# Side-chain replacements in a nanobody against a fission yeast putative uridine kinase

A surface that mixes exposed leucines with charged side chains poses a chemical problem: a binder must cover the nonpolar groups without stranding the charges away from water or a polar partner. The putative uridine kinase C227.14 of Schizosaccharomyces pombe presents such a site, formed by a helix, a strand and neighbouring loops.

Target sequence: MALQVDAPDVSSYDELYNRAVELLKHQQRVLIGLAGGPGSGKSTLCAILAKAWNERFGSEIVKIIPMDGFHYSLEELDRFDNPEKARALRGAEWTFDADLFYSLVRLMKKITDRELYAPSFDHAIGDPVVDDICVEPKNRILIFEGNYLLLNKPPWSDACKLYDIKAYLPVEHSVARARVAHRHLVSGLCATEEEAIERTDRNDMINLTFVEKNMVTPDIVLQQLRLKTVKTSSL

Starting nanobody (VHH): QWQLVESGGGLVQAGGSLRLSCTASGFTFRHYYMGWYRQTAGNEREWVAFITSGGKTFYADSVKGRFTISRDNAKNTVYLQMNSLKPEDTAVYYCAALAYPSGDYDHWGQGTPVTVSS

The two are predicted to dock like this:
Amino acid sequence: MALQVDAPDVSSYDELYNRAVELLKHQQRVLIGLAGGPGSGKSTLCAILAKAWNERFGSEIVKIIPMDGFHYSLEELDRFDNPEKARALRGAEWTFDADLFYSLVRLMKKITDRELYAPSFDHAIGDPVVDDICVEPKNRILIFEGNYLLLNKPPWSDACKLYDIKAYLPVEHSVARARVAHRHLVSGLCATEEEAIERTDRNDMINLTFVEKNMVTPDIVLQQLRLKTVKTSSL
Amino acid sequence: QWQLVESGGGLVQAGGSLRLSCTASGFTFRHYYMGWYRQTAGNEREWVAFITSGGKTFYADSVKGRFTISRDNAKNTVYLQMNSLKPEDTAVYYCAALAYPSGDYDHWGQGTPVTVSS
């Protein structure tokens, strides 16, 4: 289903597009770091933008690389000093393999004439799938999306030096909290609404606050999507 | 400090086989694409093969079907198995760790010479 955005609020999306297209005149590949905290709707927005931009170009010029594929696997978390804490707080910045992420950002900026691969995250398995996302030479715009892409902490901050455009999607805390709690319940991560809210508060909302307090200044602040007449019972 | 040490080169007759090895130290090996390149006298260094962090392999057309790249993350080692060697495979072979974190250049080994006689 196509989502509808009010016309006065699309200027930030057009600005992002226009900056990316201008850069393509001078370089083979444009990297966009698109950050938003848990519950911001960044994945939905990226999917909408990629579809729209690919249609405008008439080719698959945009590829999305979600940060969630860079989670340490559950097996890797079990090797941490406190595995129970690591599993309980999965989603916190330190539960991601940030060095691997930075390595692949460098690689994808440098090598543009061959297929390259990034990991994805399989929610049914609950773990990363190595080499699941294929980046091809035709994918001249790469959108990396995730919580910590603009975090002012190495190596995330080193990756920021490589993004051509830094974009941020803010979200009101009450909206984020409701969205994330609902997702935990629907996904089966939590059995009750009370459990889902508690998990959201002790983990996801802490991560959201951490991002907000510790991010570099974005180049563009994106508008939230205004969803009209969309039933929440649809997945 | 990053180090890459190639070995296994030598003299071999056409149709023969060699296995090159490259042992890495000083970085988190499993995070990096590894590659093999070669250079003949009077020519630019040419790409031979890549292996991704997850083990997918890619080859230049000139070696496809004859060469196999592999890695052993437990030993921090990448290999190039070269079969059905031809005189035109004669070159110095270099191992590379791609997207090196400092500067804009790949990190290279010293190279190992391979000579294929007719």

All structures and binding effects described here come from computation, not measurement. Residues are numbered sequentially along each chain, not by an antibody scheme. Each variant is built on and compared with the working design, the best one up to that point.

## CDR2 and CDR3 against the strand and helix

K56M replaces a CDR2 lysine that lies against target Tyr117 and Asp131. The variant is predicted to be a much weaker binder than the working design. No reliable pose emerges, but methionine keeps a long, flexible chain while dropping the charge, so a positive group near Asp131 may matter.

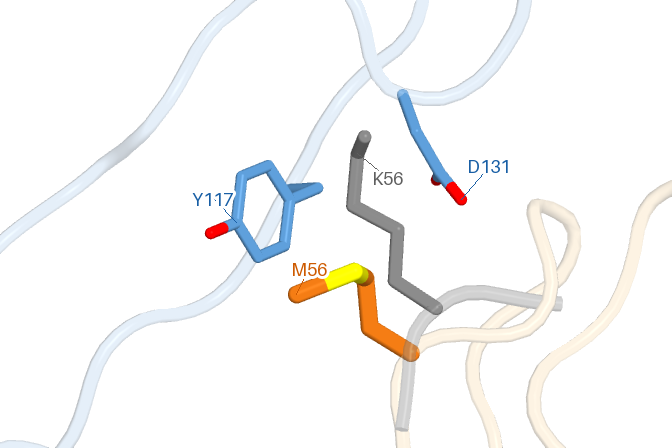
K56M beside target Tyr117 and Asp131, with the old side chain in gray, the new one in orange and target residues in blue. Throughout, dashed lines are the polar contacts of just the one model drawn; only those that persist from model to model count as bonds in the text.

P101I changes a CDR3 proline that rests on target Arg106. When binding is modelled, the variant binds far less strongly than the working design. Its placement is uncertain; the proline ring may restrain the loop in a way that isoleucine cannot.

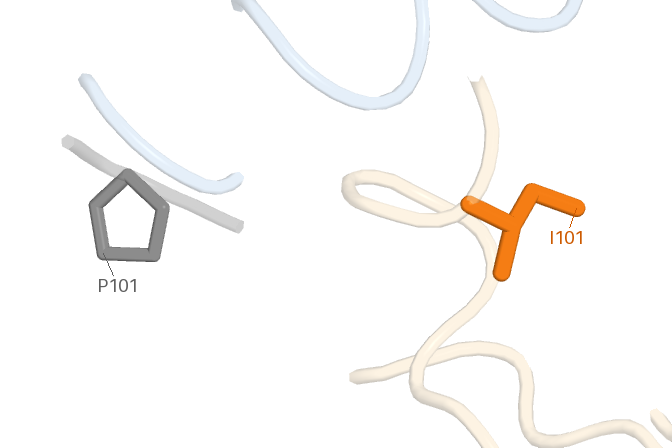
P101I, with the old binder superimposed on the new pose and no target residue near enough to draw.

G54E and A99S together alter binder Gly54, whose backbone hydrogen-bonds to target Asp131, and Ala99, which contacts target Leu107 and Arg106 and makes a backbone hydrogen bond to the latter. With both introduced, predicted affinity falls sharply, and the new contacts cannot be assigned. Repulsion between the glutamate and Asp131 is plausible, although a hydroxyl beside Leu107 could also contribute.

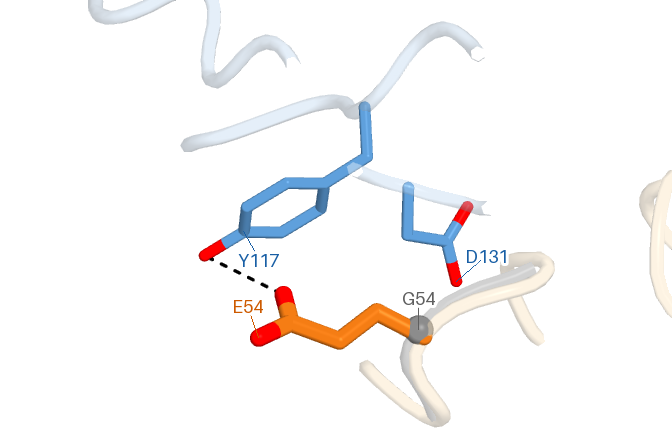
G54E near target Tyr117 and Asp131, with the old binder superimposed on the new pose.

A99P and Y100K change the same alanine and its CDR3 neighbour, a tyrosine that only grazes target Arg106. The pair stabilizes the modelled complex and enters the working design. Binder Pro99 sits against target Ser103, Arg106 and Leu107, while binder Lys100 now supplies the backbone hydrogen bond to Arg106. Proline may stiffen the loop against the helix, but neither replacement can be credited alone.

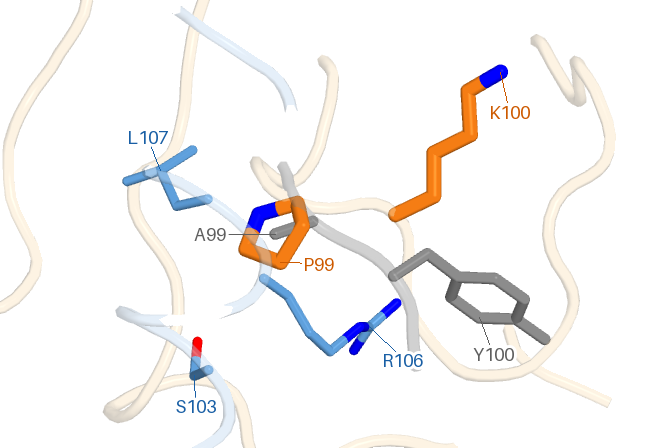
A99P and Y100K against target Ser103, Arg106 and Leu107.

L98G and P99A remove a binder leucine in marginal contact with target Leu107 and the adjacent proline on the helix. The prediction places this variant far below the working design, with no dependable binding geometry. Both replacements add backbone freedom, which may make CDR3 more costly to order.

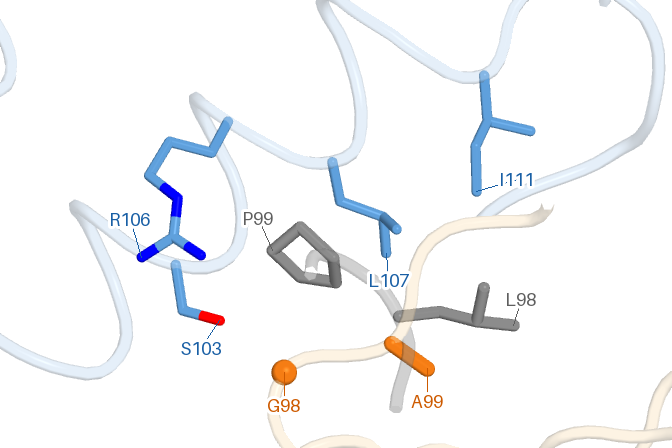
L98G and P99A with target Ser103, Arg106, Leu107 and Ile111.

G54Y replaces the CDR2 glycine, which in the working design only brushes target Val130 and Asp131. With tyrosine in place, predicted binding drops steeply, and the pose is unresolved. Together with the glutamate variant, this suggests that the turn lacks room for a large side chain or needs backbone angles that favor glycine.

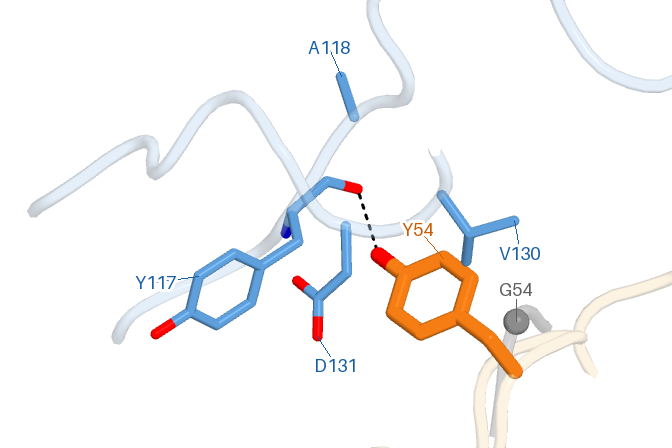
G54Y near target Tyr117, Ala118, Val130 and Asp131.

F50Q exchanges a CDR2 phenylalanine lying against target Arg114, while P99A removes the proline from the helix contact. This variant is expected to be a far weaker binder than the working design. It cannot be positioned with confidence, and loss of either ring could be responsible.

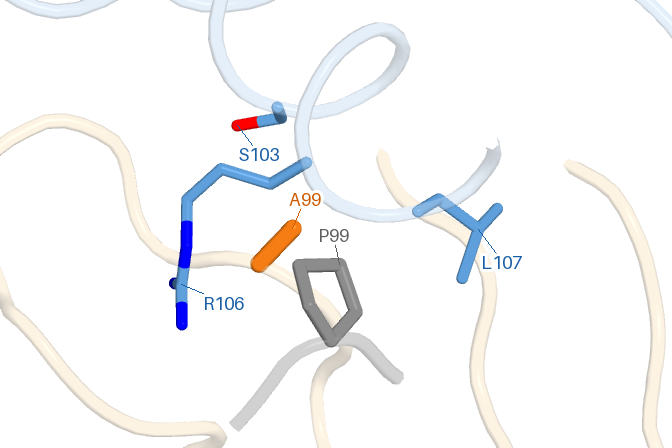
P99A beside target Ser103, Arg106 and Leu107.

L98I, at the binder leucine that skims target Leu107, is also combined with P99A. In the computed comparison, the variant binds much less strongly than the working design and again lacks a trustworthy pose. The shared result of the three P99A variants points to a role for proline. However, each carries a second replacement, and the starting design forms a modelled interface with alanine here.

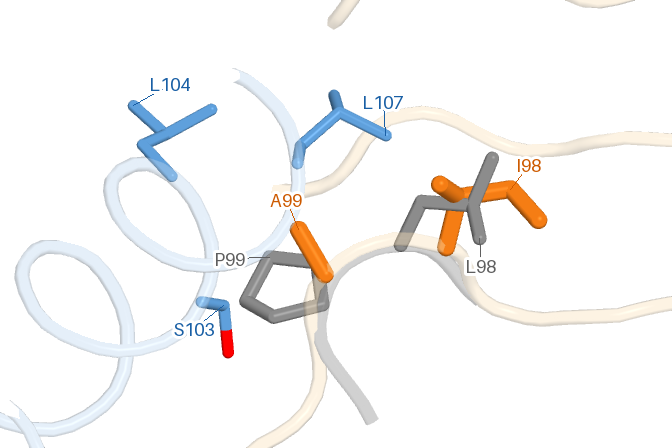
L98I and P99A near target Ser103, Leu104 and Leu107, with the old binder superimposed on the new pose.

## CDR1 and CDR2 around target Leu100

S53Y replaces a CDR2 serine that scarcely reaches target Leu100. Predicted affinity rises greatly, and the replacement is carried forward. Binder Tyr53 contacts target Leu100, Leu104, Pro119, Val130 and Asp131 and hydrogen-bonds to the Asp131 backbone. The backbone of binder Gly55 also gains a hydrogen bond to Asp131. Covering nonpolar surface that serine leaves open is a likely source of the gain.

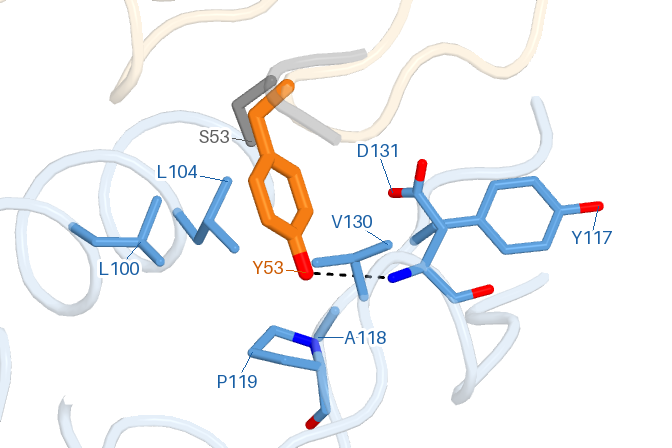
S53Y among target Leu100, Leu104, Pro119, Val130 and Asp131.

H31S changes a CDR1 histidine that touches target Asp97, Asp99 and Leu100, hydrogen-bonding to Asp97 and, through its backbone, to Ser103. The computed stability of the complex is essentially unchanged, so histidine stays. Serine loses Asp97, keeps the other contacts and bonds to the Leu100 backbone, while binder Thr28 gains a hydrogen bond to Asp99. Such gains may offset the losses, which include the contact of binder Tyr33 with target Leu116.

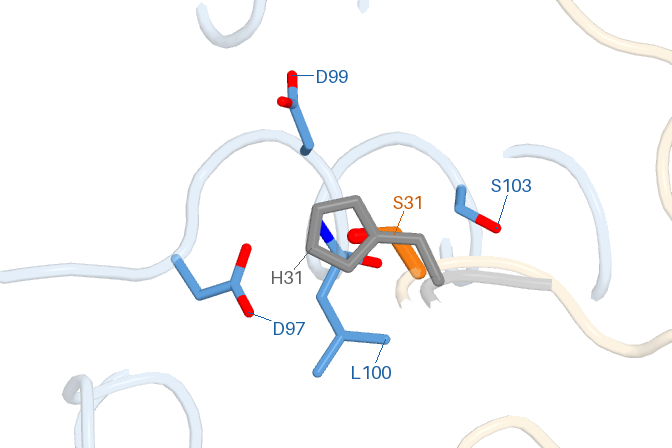
H31S with target Asp97, Asp99, Leu100 and Ser103.

Y53I removes the ring that spans from target Leu100 and Leu104 to Asp131. The prediction ranks this variant about level with the working design, which retains tyrosine. Binder Ile53 contacts only Leu104, and binder Tyr105 gains a hydrogen bond to target Lys110. The broad reach of tyrosine thus appears dispensable, perhaps partly through compensation elsewhere.

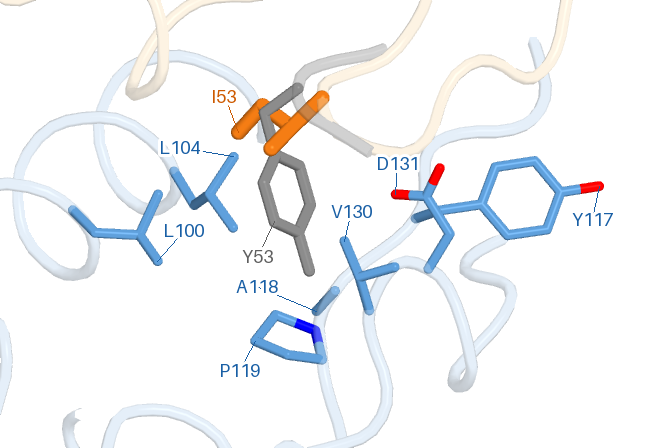
Y53I among target Leu100, Leu104, Pro119, Val130 and Asp131.

H31V puts a small, branched hydrocarbon in place of the histidine bonded to target Asp97. With valine present, predicted binding rises, and the variant becomes the working design. Binder Val31 fits against target Asp99, Leu100 and Ser103 and keeps the backbone bond to Ser103, while binder Tyr32 gains packing against target Arg106. Since serine merely matches histidine, nonpolar fit against the helix probably explains the advantage.

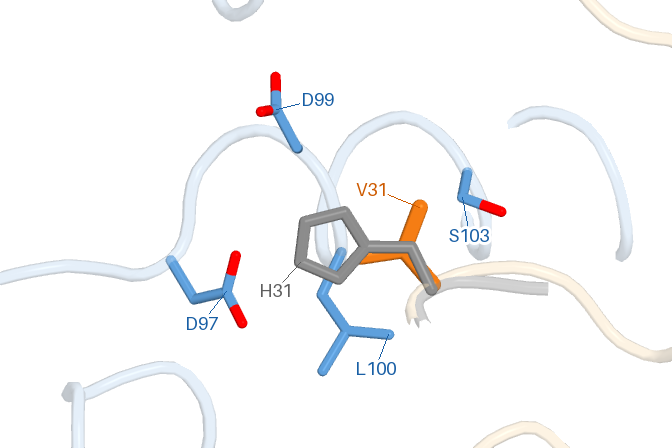
H31V with target Asp97, Asp99, Leu100 and Ser103.

## CDR2 between the leucine patch and target Arg114

Y53N substitutes a short amide for the tyrosine covering target Leu100, Leu104, Pro119, Val130 and Asp131. The variant is predicted to be about as effective a binder as the working design and is not adopted. Binder Asn53 touches only Leu100, and Gly54 loses its backbone bond to Asp131. Elsewhere, binder Phe58 gains contact with target Arg114, and binder Pro101 a backbone bond to target Arg106. The contacts do not fully explain the tie, though reaching either leucine may suffice.

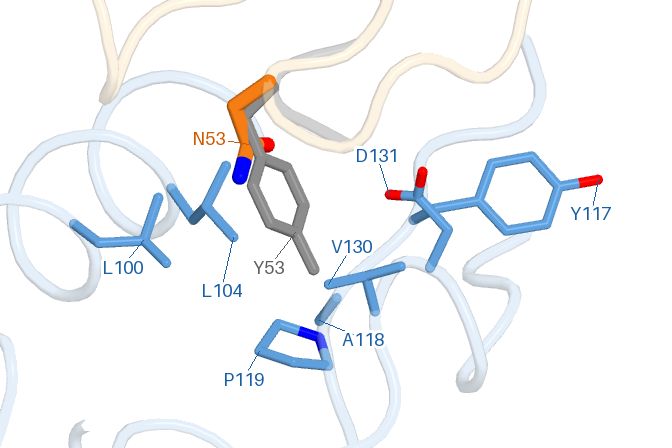
Y53N among target Leu100, Leu104, Pro119, Val130 and Asp131.

F50E and Y53W replace the phenylalanine on target Arg114 and the same tyrosine. Together they destabilize the modelled complex, and neither is kept. Binder Glu50 forms a salt bridge with Arg114, and Trp53 covers target Leu100, Leu104 and Leu107. Binder Tyr33 loses contact with Leu104, and positions 53 and 54 lose their hydrogen bonds to target Asp131. The salt bridge may not repay the lost aromatic packing, or tryptophan may crowd Tyr33; the two effects cannot be separated.

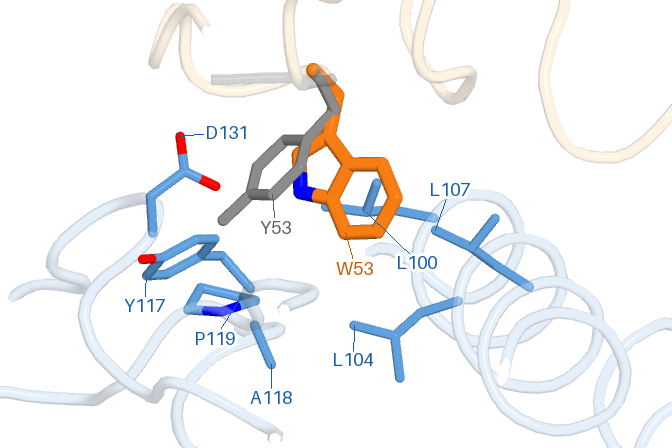
Y53W among target Leu100, Leu104, Leu107, Pro119 and Asp131.

## The interface as a whole

The best design carries H31V, S53Y, A99P and Y100K. It is predicted to bind far more strongly than the starting nanobody, and its interface is modelled with confidence.

Final sequence: QWQLVESGGGLVQAGGSLRLSCTASGFTFRVYYMGWYRQTAGNEREWVAFITYGGKTFYADSVKGRFTISRDNAKNTVYLQMNSLKPEDTAVYYCAALPKPSGDYDHWGQGTPVTVSS

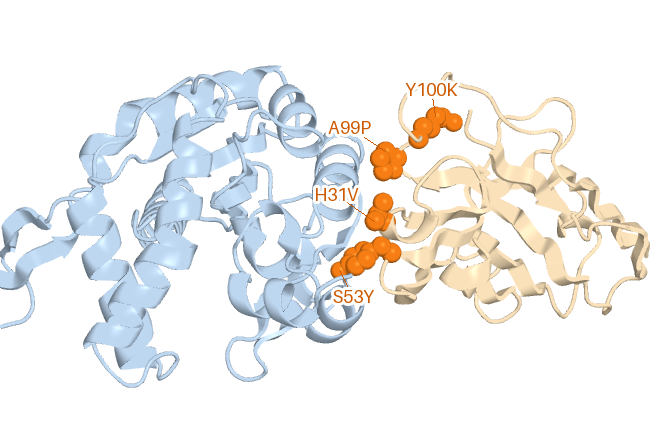
The final complex, with the target in pale blue, the binder in pale orange and side chains that differ from the start as orange spheres.

The predictions favor a binder that covers the helix leucines while hydrogen-bonding around them. Valine suits binder position 31, and Pro99 with Lys100 suits the stretch around target Arg106 and Leu107. Position 53 favors a side chain that reaches target Leu100 or Leu104, with tyrosine, isoleucine and asparagine performing comparably. Binder Tyr33, never varied, covers target Leu104, Leu107 and Leu116. At the edge, binder Trp47 and Phe50 lie against target Arg114, binder Phe58 meets target Tyr117, and binder Arg30 pairs with target Asp97.

The predictions also favor keeping binder Gly54 and Lys56 beside target Asp131, and Pro101 in CDR3. They disfavor bulk at position 54, an uncharged methionine at 56, and the tested combinations that remove Pro99 or Phe50, even where a new salt bridge forms.